# Side-chain replacements in a nanobody against congerin-1

Congerin-1 is a galectin, a sugar-binding protein, from the conger eel. The site considered here is formed mainly by β-strands near the two ends of its chain.

Target sequence: SGGLQVKNFDFTVGKFLTVGGFINNSPQRFSVNVGESMNSLSLHLDHRFNYGADQNTIVMNSTLKGDNGWETEQRSTNFTLSAGQYFEITLSYDINKFYIDILDGPNLEFPNRYSKEFLPFLSLAGDARLTLVKE

The binder is a nanobody (VHH) of 117 residues.

Starting sequence: QVQLQESGGGLVQAGGSLRLSCKASGITVSNYLMTWYRQAPGKERELVALITSGGGTATVDSVKGRFTISRDNVQNTVYLEMNNLKPEDTAVYYCNAVGDKSRRDYWGQGTQVTVSS

Modelled complex:
């Protein structure tokens, strides 16, 4: 993939993190992930354009054991991202919830299931290019 | 007045090495997410590497293992060490101090890197 992985990132409760970039021209999916490592994600935010049985669906989850430990998904069909276009996503969280603001799109929430207050791992994976990271 | 000045570009044979420098004035580099971008002729500007205010670093897959970003807070300078250079790395390289809702982005003027086969 053309993904980006950042370790030792400083994403604590009360801070904002904005990621932005351009979606590929024929995307299947891309995700924005925050957590402690690639195998311990407090938020997996997956935008599925055409992936498996999913069409234009946002899928959110968390895991403590990588692909072997996905919890129960939460989904939204309020999908406003388009192939080839610019996107921005702003994240913040408290002990109870993640708050997700998609530019020109929905405001979503996702439970902070593991009650983490410091998330040093950030990644973007899949069919988008990152051109903006703001703290 | 904020200024980012890149240096260290040039012509190099494939397999060679260069170190780019981005010296800042008017801002403190450790207070910003600092990035290197590159732009080849006829292509969009693309992210290459970043270093967070807290010192975390990342590089994109196409340069992973070959490029290293670092920061010297005393000299207020960000570096991009580029090893095992390939013709595909030919581009103008730009340093960027990434803005937020209250601070604007700052960009350098760029430095040309040309890798000959």
């Amino acid at each position: 993939s053309g993904g980006l992985q950042v370790k030792n990132f400083d994403f604590t409760v009360g801070k904002f993190l904005t990621v932005g970039g351009f979606i590929n021209n024929s995307p299947q999916r891309f995700s924005v992930n925050v957590g402690e490592s690639m195998n311990s994600l407090s938020l997996h935010l997956d935008h599925r354009f055409n992936y498996g049985a999913d069409q234009n669906t946002i899928v959110m989850n968390s895991t403590l054991k990588g692909d072997n430990g996905w919890e129960t998904e939460q989904r939204s069909t309020n999908f406003t991202l388009s192939a080839g276009q610019y996107f921005e996503i702003t994240l913040s969280y408290d002990i109870n919830k993640f708050y997700i603001d998609i530019l020109d799109g929905p405001n979503l929430e996702f439970p902070n299931r593991y009650s983490k207050e410091f998330l040093p791992f950030l990644s973007l994976a899949g069919d988008a290019r990152l051109t903006l990271v703001k703290e | 007045q904020v200024q980012l000045q890149e240096s260290g570009g040039g012509l190099v044979q494939a397999g060679g090495s260069l170190r780019l420098s981005c010296k800042a004035s008017g801002i403190t580099v450790s207070n910003y997410l600092m990035t290197w971008y590159r732009q080849a002729p006829g292509k969009e500007r693309e992210l290459v590497a970043l270093i967070t205010s807290g010192g975390g670093t990342a590089t994109v897959d196409s340069v992973k293992g070959r490029f290293t970003i670092s920061r010297d807070n005393v000299q207020n300078t960000v570096y991009l060490e580029m090893n095992n250079l390939k013709p595909e790395d030919t581009a103008v390289y730009y340093c960027n101090a990434v803005g937020d809702k209250s601070r604007r982005d700052y960009w350098g003027q760029g430095t040309q890197v040309t890798v000959s086969s």

All structures and binding outcomes here are computed predictions, and none has been measured in an assay. Numbering is sequential along each chain and follows no antibody scheme.

In the starting model, the binder's CDR2 loop meets target Leu4, Val6, Phe9 and Glu135, while CDR1 and CDR3 touch target Val133 and Lys134, respectively. Framework residues add further contacts. Each mutant is made from, and compared with, the best design so far, called the template. All replacements are in the binder.

## Ala58Phe/Asp100Tyr

In terms of predicted binding to the target, this pair makes the binder far inferior to the template. Ala58 in CDR2 rests against target Leu4 and Val6, while Asp100 in CDR3 only grazes target Lys134 and Glu135. The mutant has no reliable pose. Either aromatic ring might be too bulky, and the template is kept.

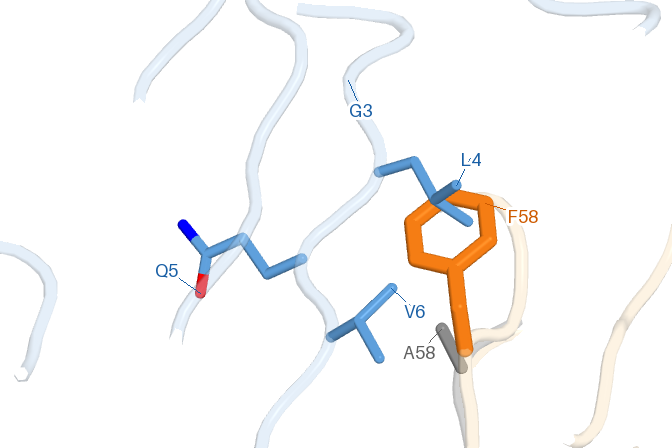
Ala58Phe laid onto the template's pose near target Leu4 and Val6, with the old side chain gray, the new one orange and target residues blue. Throughout, dashed lines are the polar contacts of just the one model drawn; the text follows the consensus of the predictions, so the two can differ.

## Gly56Trp

With Gly56Trp, the binder is predicted to bind the target less avidly. Gly56 in CDR2 lightly touches target Lys7 and Asn8, and the mutant cannot be placed with confidence. The large indole may not fit so close to the target's chain. The template stands.

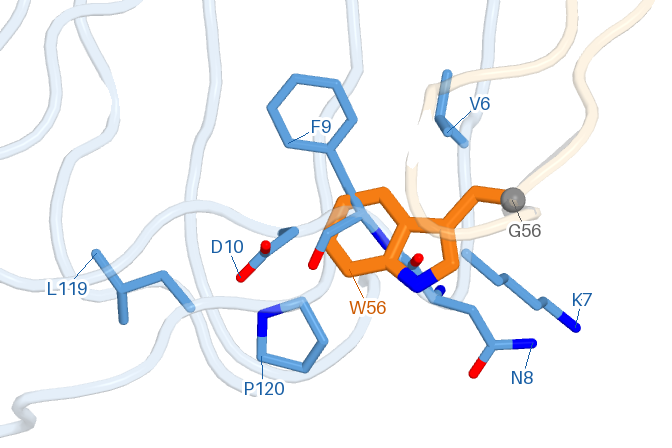
Gly56Trp laid onto the template's pose near target Lys7, Asn8 and Phe9.

## Ala58Gly

Relative to the template, Ala58Gly makes the predicted interaction much stronger. The methyl group that meets target Leu4 and Val6 is gone, and glycine only skims them. Framework Asp61 now hydrogen-bonds to target Gly3 backbone to backbone, and framework Glu44 reaches target Phe22. Removing the side chain plausibly lets the two backbones settle closer. This mutant becomes the template.

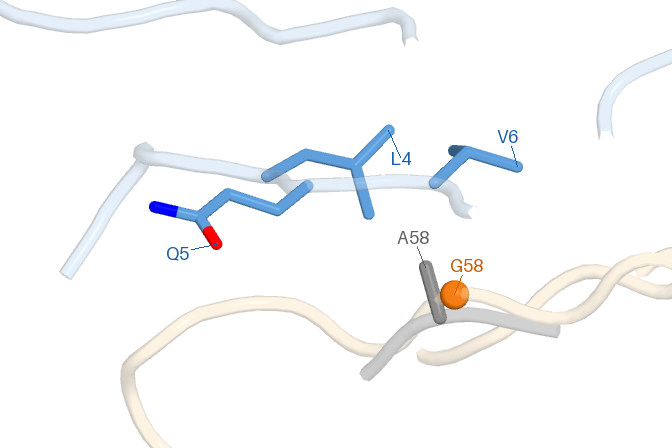
Ala58Gly beside target Leu4, Gln5 and Val6.

## Ser53Thr

Ser53Thr is expected to make the binder far superior to the template. In CDR2, Ser53 hardly reaches target Glu135, whereas Thr53 lies against it and hydrogen-bonds to it, partly through backbone. Binder Gly56 also gains a backbone bond with target Asn8, while binder Leu47 trades target Leu4 and Leu130 for Thr131. Threonine retains the hydroxyl, and its branch may steady the loop. The replacement is carried forward.

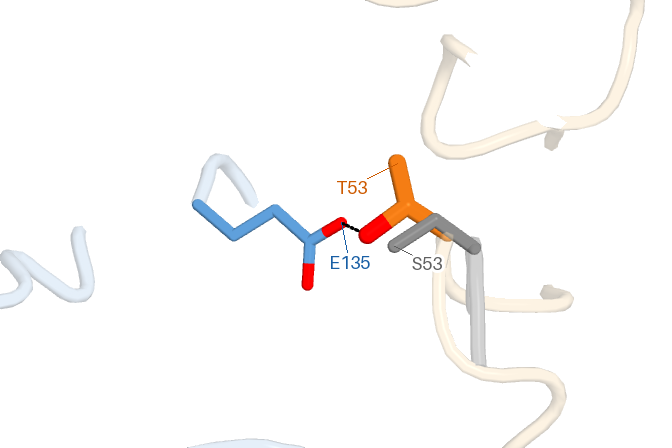
Ser53Thr beside target Glu135.

## Gly56Ala/Arg103Lys

With this pair, the binder is predicted to bind far less avidly. Ala56 touches target Phe9 but lacks glycine's backbone bond with target Asn8. Neither residue at CDR3 position 103 holds a steady contact. Binder Leu33 and Thr53 lose their packing against target Glu135, and binder Lys64 nears the like charge of target Lys7. These changes may explain the decline, though neither replacement can be singled out. The template is unchanged.

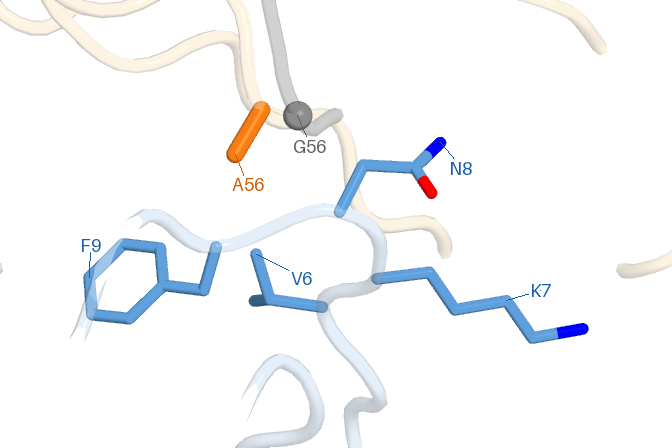
Gly56Ala beside target Asn8 and Phe9.

## Asp100Val

Asp100Val makes the modelled interaction much weaker than the template's. Asp100 has no steady partner, and valine adds contact with target Lys134. However, binder Thr53 loses its backbone bond to target Glu135, and binder Leu33 and Leu47 lose contacts with target Glu135 and Thr131. In this pose, the local gain apparently costs more elsewhere. The mutant is set aside.

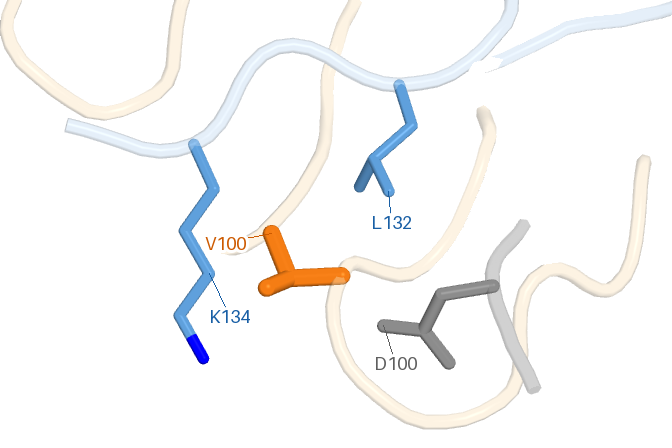
Asp100Val near target Leu132 and Lys134, with the old binder laid onto the new pose.

## Gly56Ala/Asp105Glu

In terms of computed binding, this pair makes the binder superior to the template. Ala56 again exchanges the bond with target Asn8 for contact with Phe9, and CDR3 position 105 has no steady contact before or after. This time the pose shifts. Binder Leu33 meets target Leu132, and binder Thr52 meets target Val133 and hydrogen-bonds to Glu135, while framework Tyr37 and Leu47 release target Thr131.

Gly56Ala has now appeared with opposite outcomes, so its partner seems to matter, although the contacts do not show how. Both replacements enter the template.

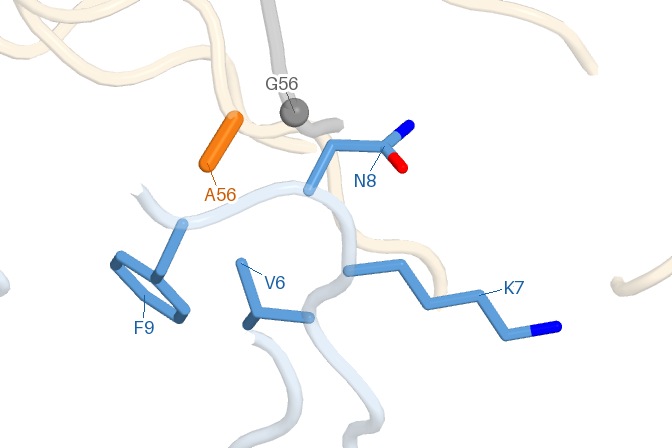
Gly56Ala beside target Val6, Lys7, Asn8 and Phe9.

## Thr53Ile/Thr57Ile/Thr59Val

With these three CDR2 replacements, the binder is expected to bind much less avidly. Thr57 and Thr59 form backbone hydrogen bonds with target Lys7 and Gln5, and their successors only brush that strand. Position 53 touches target Glu135 lightly in both designs. The salt bridge that binder Arg103 now makes with target Glu88 is also lost. Swapping hydroxyls for hydrocarbon may disturb the backbone pairing indirectly. The template is retained.

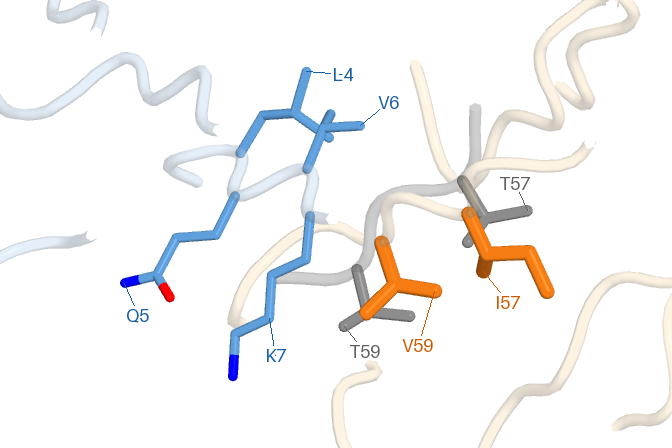
Thr57Ile and Thr59Val along target Leu4, Gln5, Val6 and Lys7.

## Thr53Phe/Ala56Ser

Relative to the template, this pair makes the predicted interaction far weaker. Thr53 lies at the edge of target Glu135 and Ala56 against target Phe9, but the mutant yields no dependable pose. A ring may crowd the acid, or a hydroxyl may suit Phe9 poorly. Neither replacement is kept.

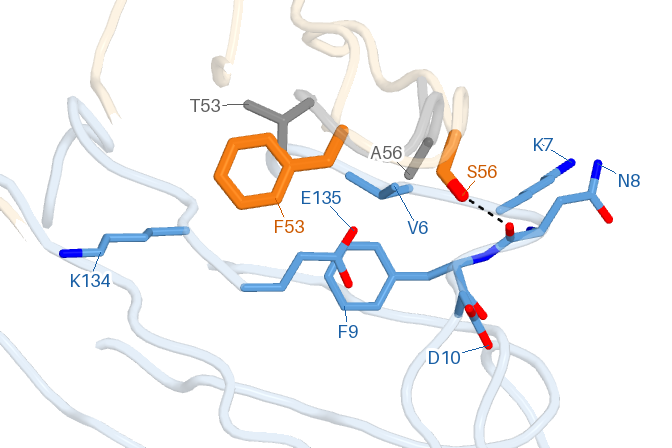
Thr53Phe and Ala56Ser near target Phe9 and Glu135.

## Val98Thr/Asp100Val/Arg103Lys

These CDR3 replacements are predicted to make the binder superior to the template. Position 98 stays in slight contact with target Thr131 and Leu132. Asp100 touches target Lys134, and Val100 reaches Leu132 as well. Lys103 preserves the salt bridge with target Glu88, giving up arginine's contact with Leu132 and its unfavorable closeness to Lys134.

Asp100Val and Arg103Lys each appeared in a poorer mutant earlier, so the shifted pose or their combination with Val98Thr may suit them. All three pass into the template, with no credit assignable to one alone.

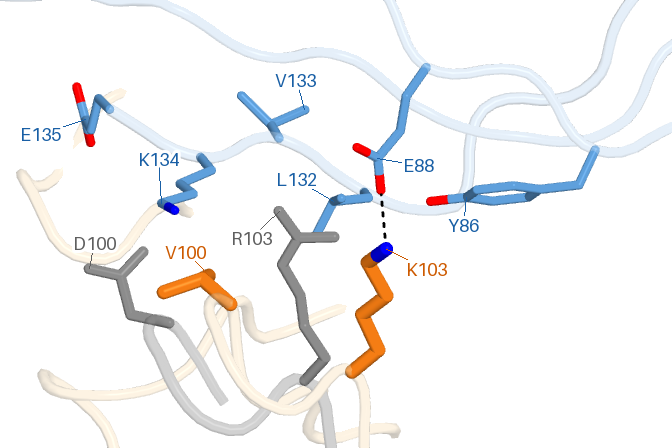
Asp100Val and Arg103Lys near target Glu88, Leu132 and Lys134.

## Lys103Val

With Lys103Val, the binder is predicted to bind less avidly. Short, uncharged valine cannot maintain the salt bridge with target Glu88 and finds no other steady partner. Binder Val100 also slips from target Leu132. This suggests that the charge pair is useful, and Lys103 stays.

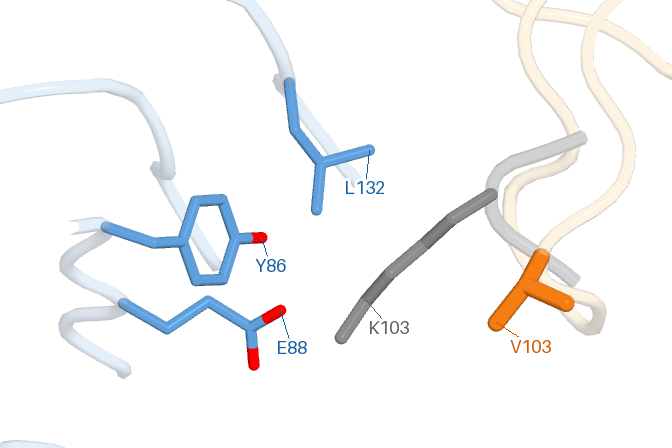
Lys103Val near target Tyr86, Glu88 and Leu132.

## Thr52Tyr

Thr52Tyr makes the computed interaction much weaker than the template's. In CDR2, Thr52 touches target Phe9 and Val133 and hydrogen-bonds to Glu135. Tyrosine instead spreads over target Val6 and Leu130 through Val133, and the pose shifts. Binder Leu33, Leu50 and Gly54 lose their respective partners, target Leu132, Val6 and Glu135. The ring's broad contact seems to displace a better arrangement, and Thr52 is kept.

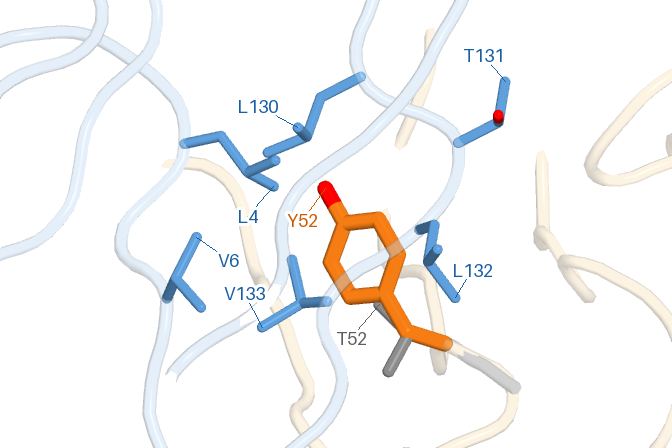
Thr52Tyr near target Val6 and Leu130 through Val133, with the old binder laid onto the new pose.

## Leu50Phe/Thr52Arg/Ala56Val

In terms of modelled binding, this set makes the binder far inferior to the template. The original CDR2 side chains cover target Val6, Phe9 and Val133. With all three enlarged, no trustworthy pose emerges. Crowding is plausible, but its source is unresolved. The template stands.

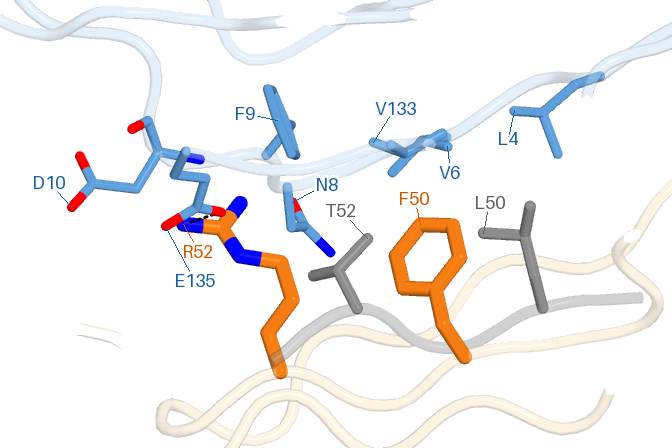
Leu50Phe and Thr52Arg near target Val6, Phe9, Val133 and Glu135.

## Leu50Tyr

With Leu50Tyr, the binder is expected to bind far less avidly. Leu50 makes a nonpolar contact with target Val6, whereas the mutant's placement is uncertain. Either the rigid ring or its hydroxyl could be unwelcome here. Leucine is retained.

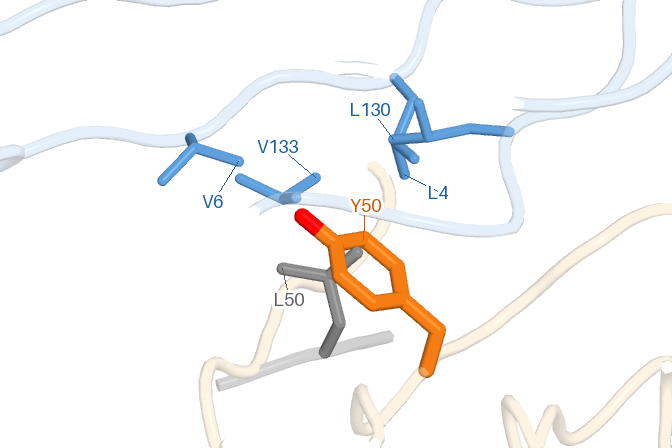
Leu50Tyr near target Leu4, Val6, Leu130 and Val133.

## Leu50Phe

Relative to the template, Leu50Phe makes the predicted interaction much weaker. Again, exchanging the leucine beside target Val6 leaves no reliable pose. Because phenylalanine lacks tyrosine's hydroxyl, the ring's size or shape is the likelier difficulty in both. The template is unchanged.

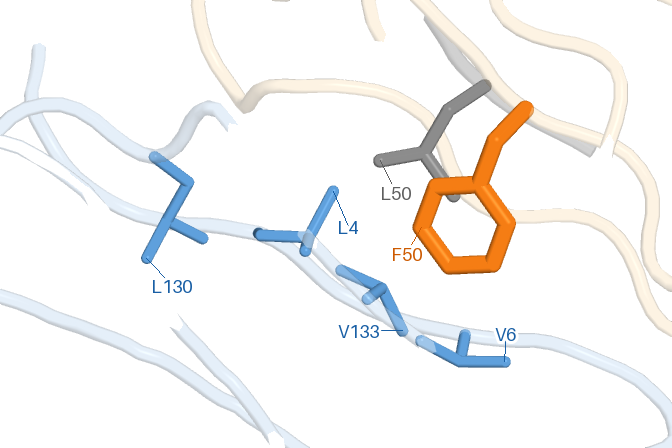
Leu50Phe near target Leu4, Val6, Leu130 and Val133.

## Leu33Pro

Leu33Pro is expected to make the binder far inferior to the template. This CDR1 position touches target Leu132 with either residue, but distant contacts change. Framework Asp61 loses its backbone pairing with target Gly3 and bonds to Gln5, against which binder Lys64 no longer rests. Proline constrains the backbone and may alter how the binder sits. It is not adopted.

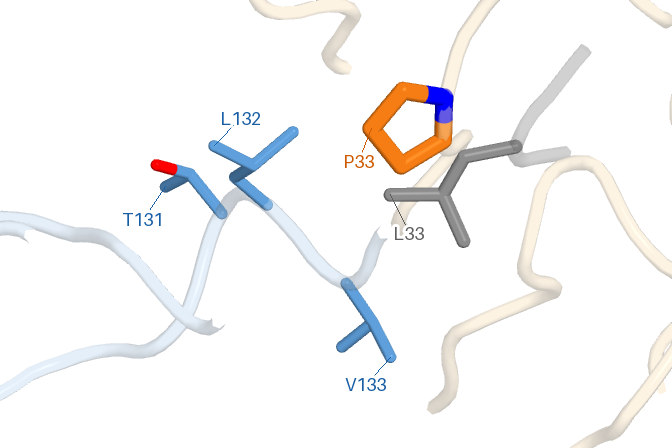
Leu33Pro beside target Thr131, Leu132 and Val133.

## Gly58Thr/Val100Glu

With this pair, the binder is predicted to bind much less avidly. Gly58 skims target Leu4 through Val6, and Val100 lies against target Leu132 and Lys134. Although glutamate could in principle pair with that lysine, no convincing pose results. Threonine may obstruct the strand, or the charge may suit Leu132 poorly. The template is kept.

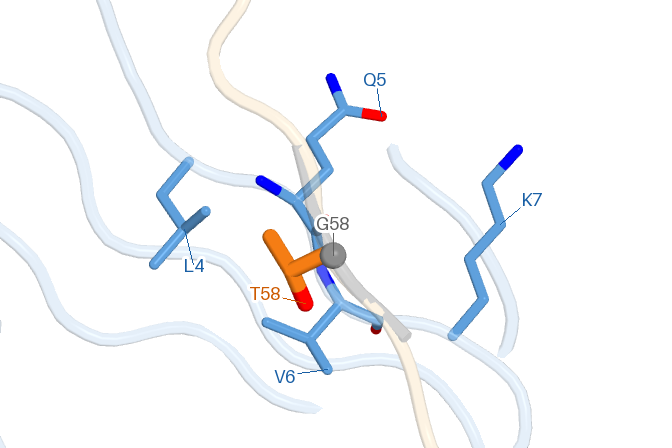
Gly58Thr laid onto the template's pose along target Leu4 through Lys7.

## Gly58Thr/Val100Thr

Relative to the template, this pair makes the modelled interaction far weaker. The same contacts are at stake, and the pose is again uncertain, even though Thr100 nearly matches valine in shape. Suspicion falls on the shared Gly58Thr, consistent with the earlier gain from glycine, but lost nonpolar contact at position 100 could also contribute. The template stands.

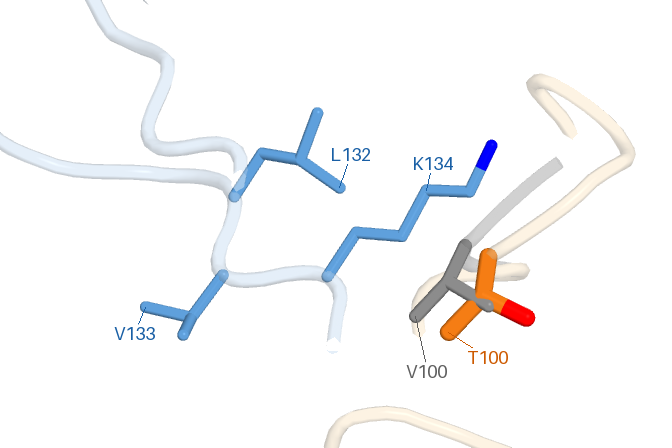
Val100Thr laid onto the template's pose near target Leu132, Val133 and Lys134.

## The resulting design

The best design is the Val98Thr/Asp100Val/Arg103Lys mutant, which also carries Ser53Thr, Gly56Ala, Ala58Gly and Asp105Glu. It is predicted to bind far better than the starting nanobody, with a confidently modelled interface.

Final sequence: QVQLQESGGGLVQAGGSLRLSCKASGITVSNYLMTWYRQAPGKERELVALITTGGATGTVDSVKGRFTISRDNVQNTVYLEMNNLKPEDTAVYYCNATGVKSKREYWGQGTQVTVSS

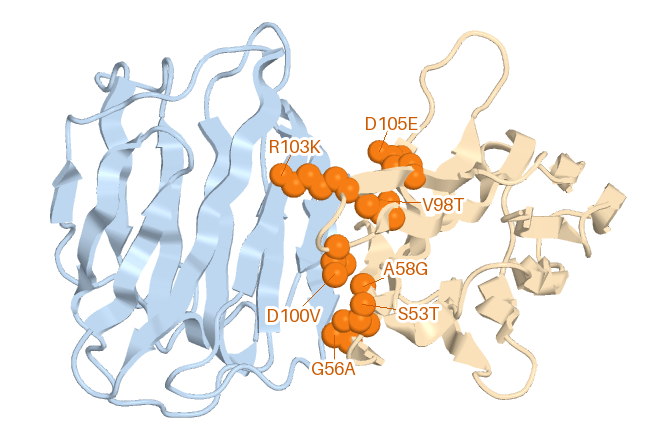
The final complex, with the target pale blue, the binder pale orange and side chains that differ from the start as orange spheres.

## What congerin-1 asks of a binder

The predictions favor close backbone pairing with the target's N-terminal strand: binder Thr57 with Lys7, Thr59 with Gln5, and Asp61 with Gly3. Glycine at binder position 58 appears to make room for this approach.

Beside that strand, they favor modest side chains: binder Leu50 against target Val6, Ala56 against Phe9, and Thr52 between Phe9 and Val133, with a hydrogen bond to Glu135. Threonine is preferred to serine at position 53. Binder Leu33 and Val100 cover target Leu132, and a long, positive side chain at 103 pairs with target Glu88. Ala56, Val100 and Lys103 are supported only in combination with other replacements.

The predictions disfavor aromatic rings at binder positions 50, 52 and 56, proline at 33, a side chain at 58, and stripping the CDR2 hydroxyls together. An added contact appears worthwhile only when the surrounding interface still fits.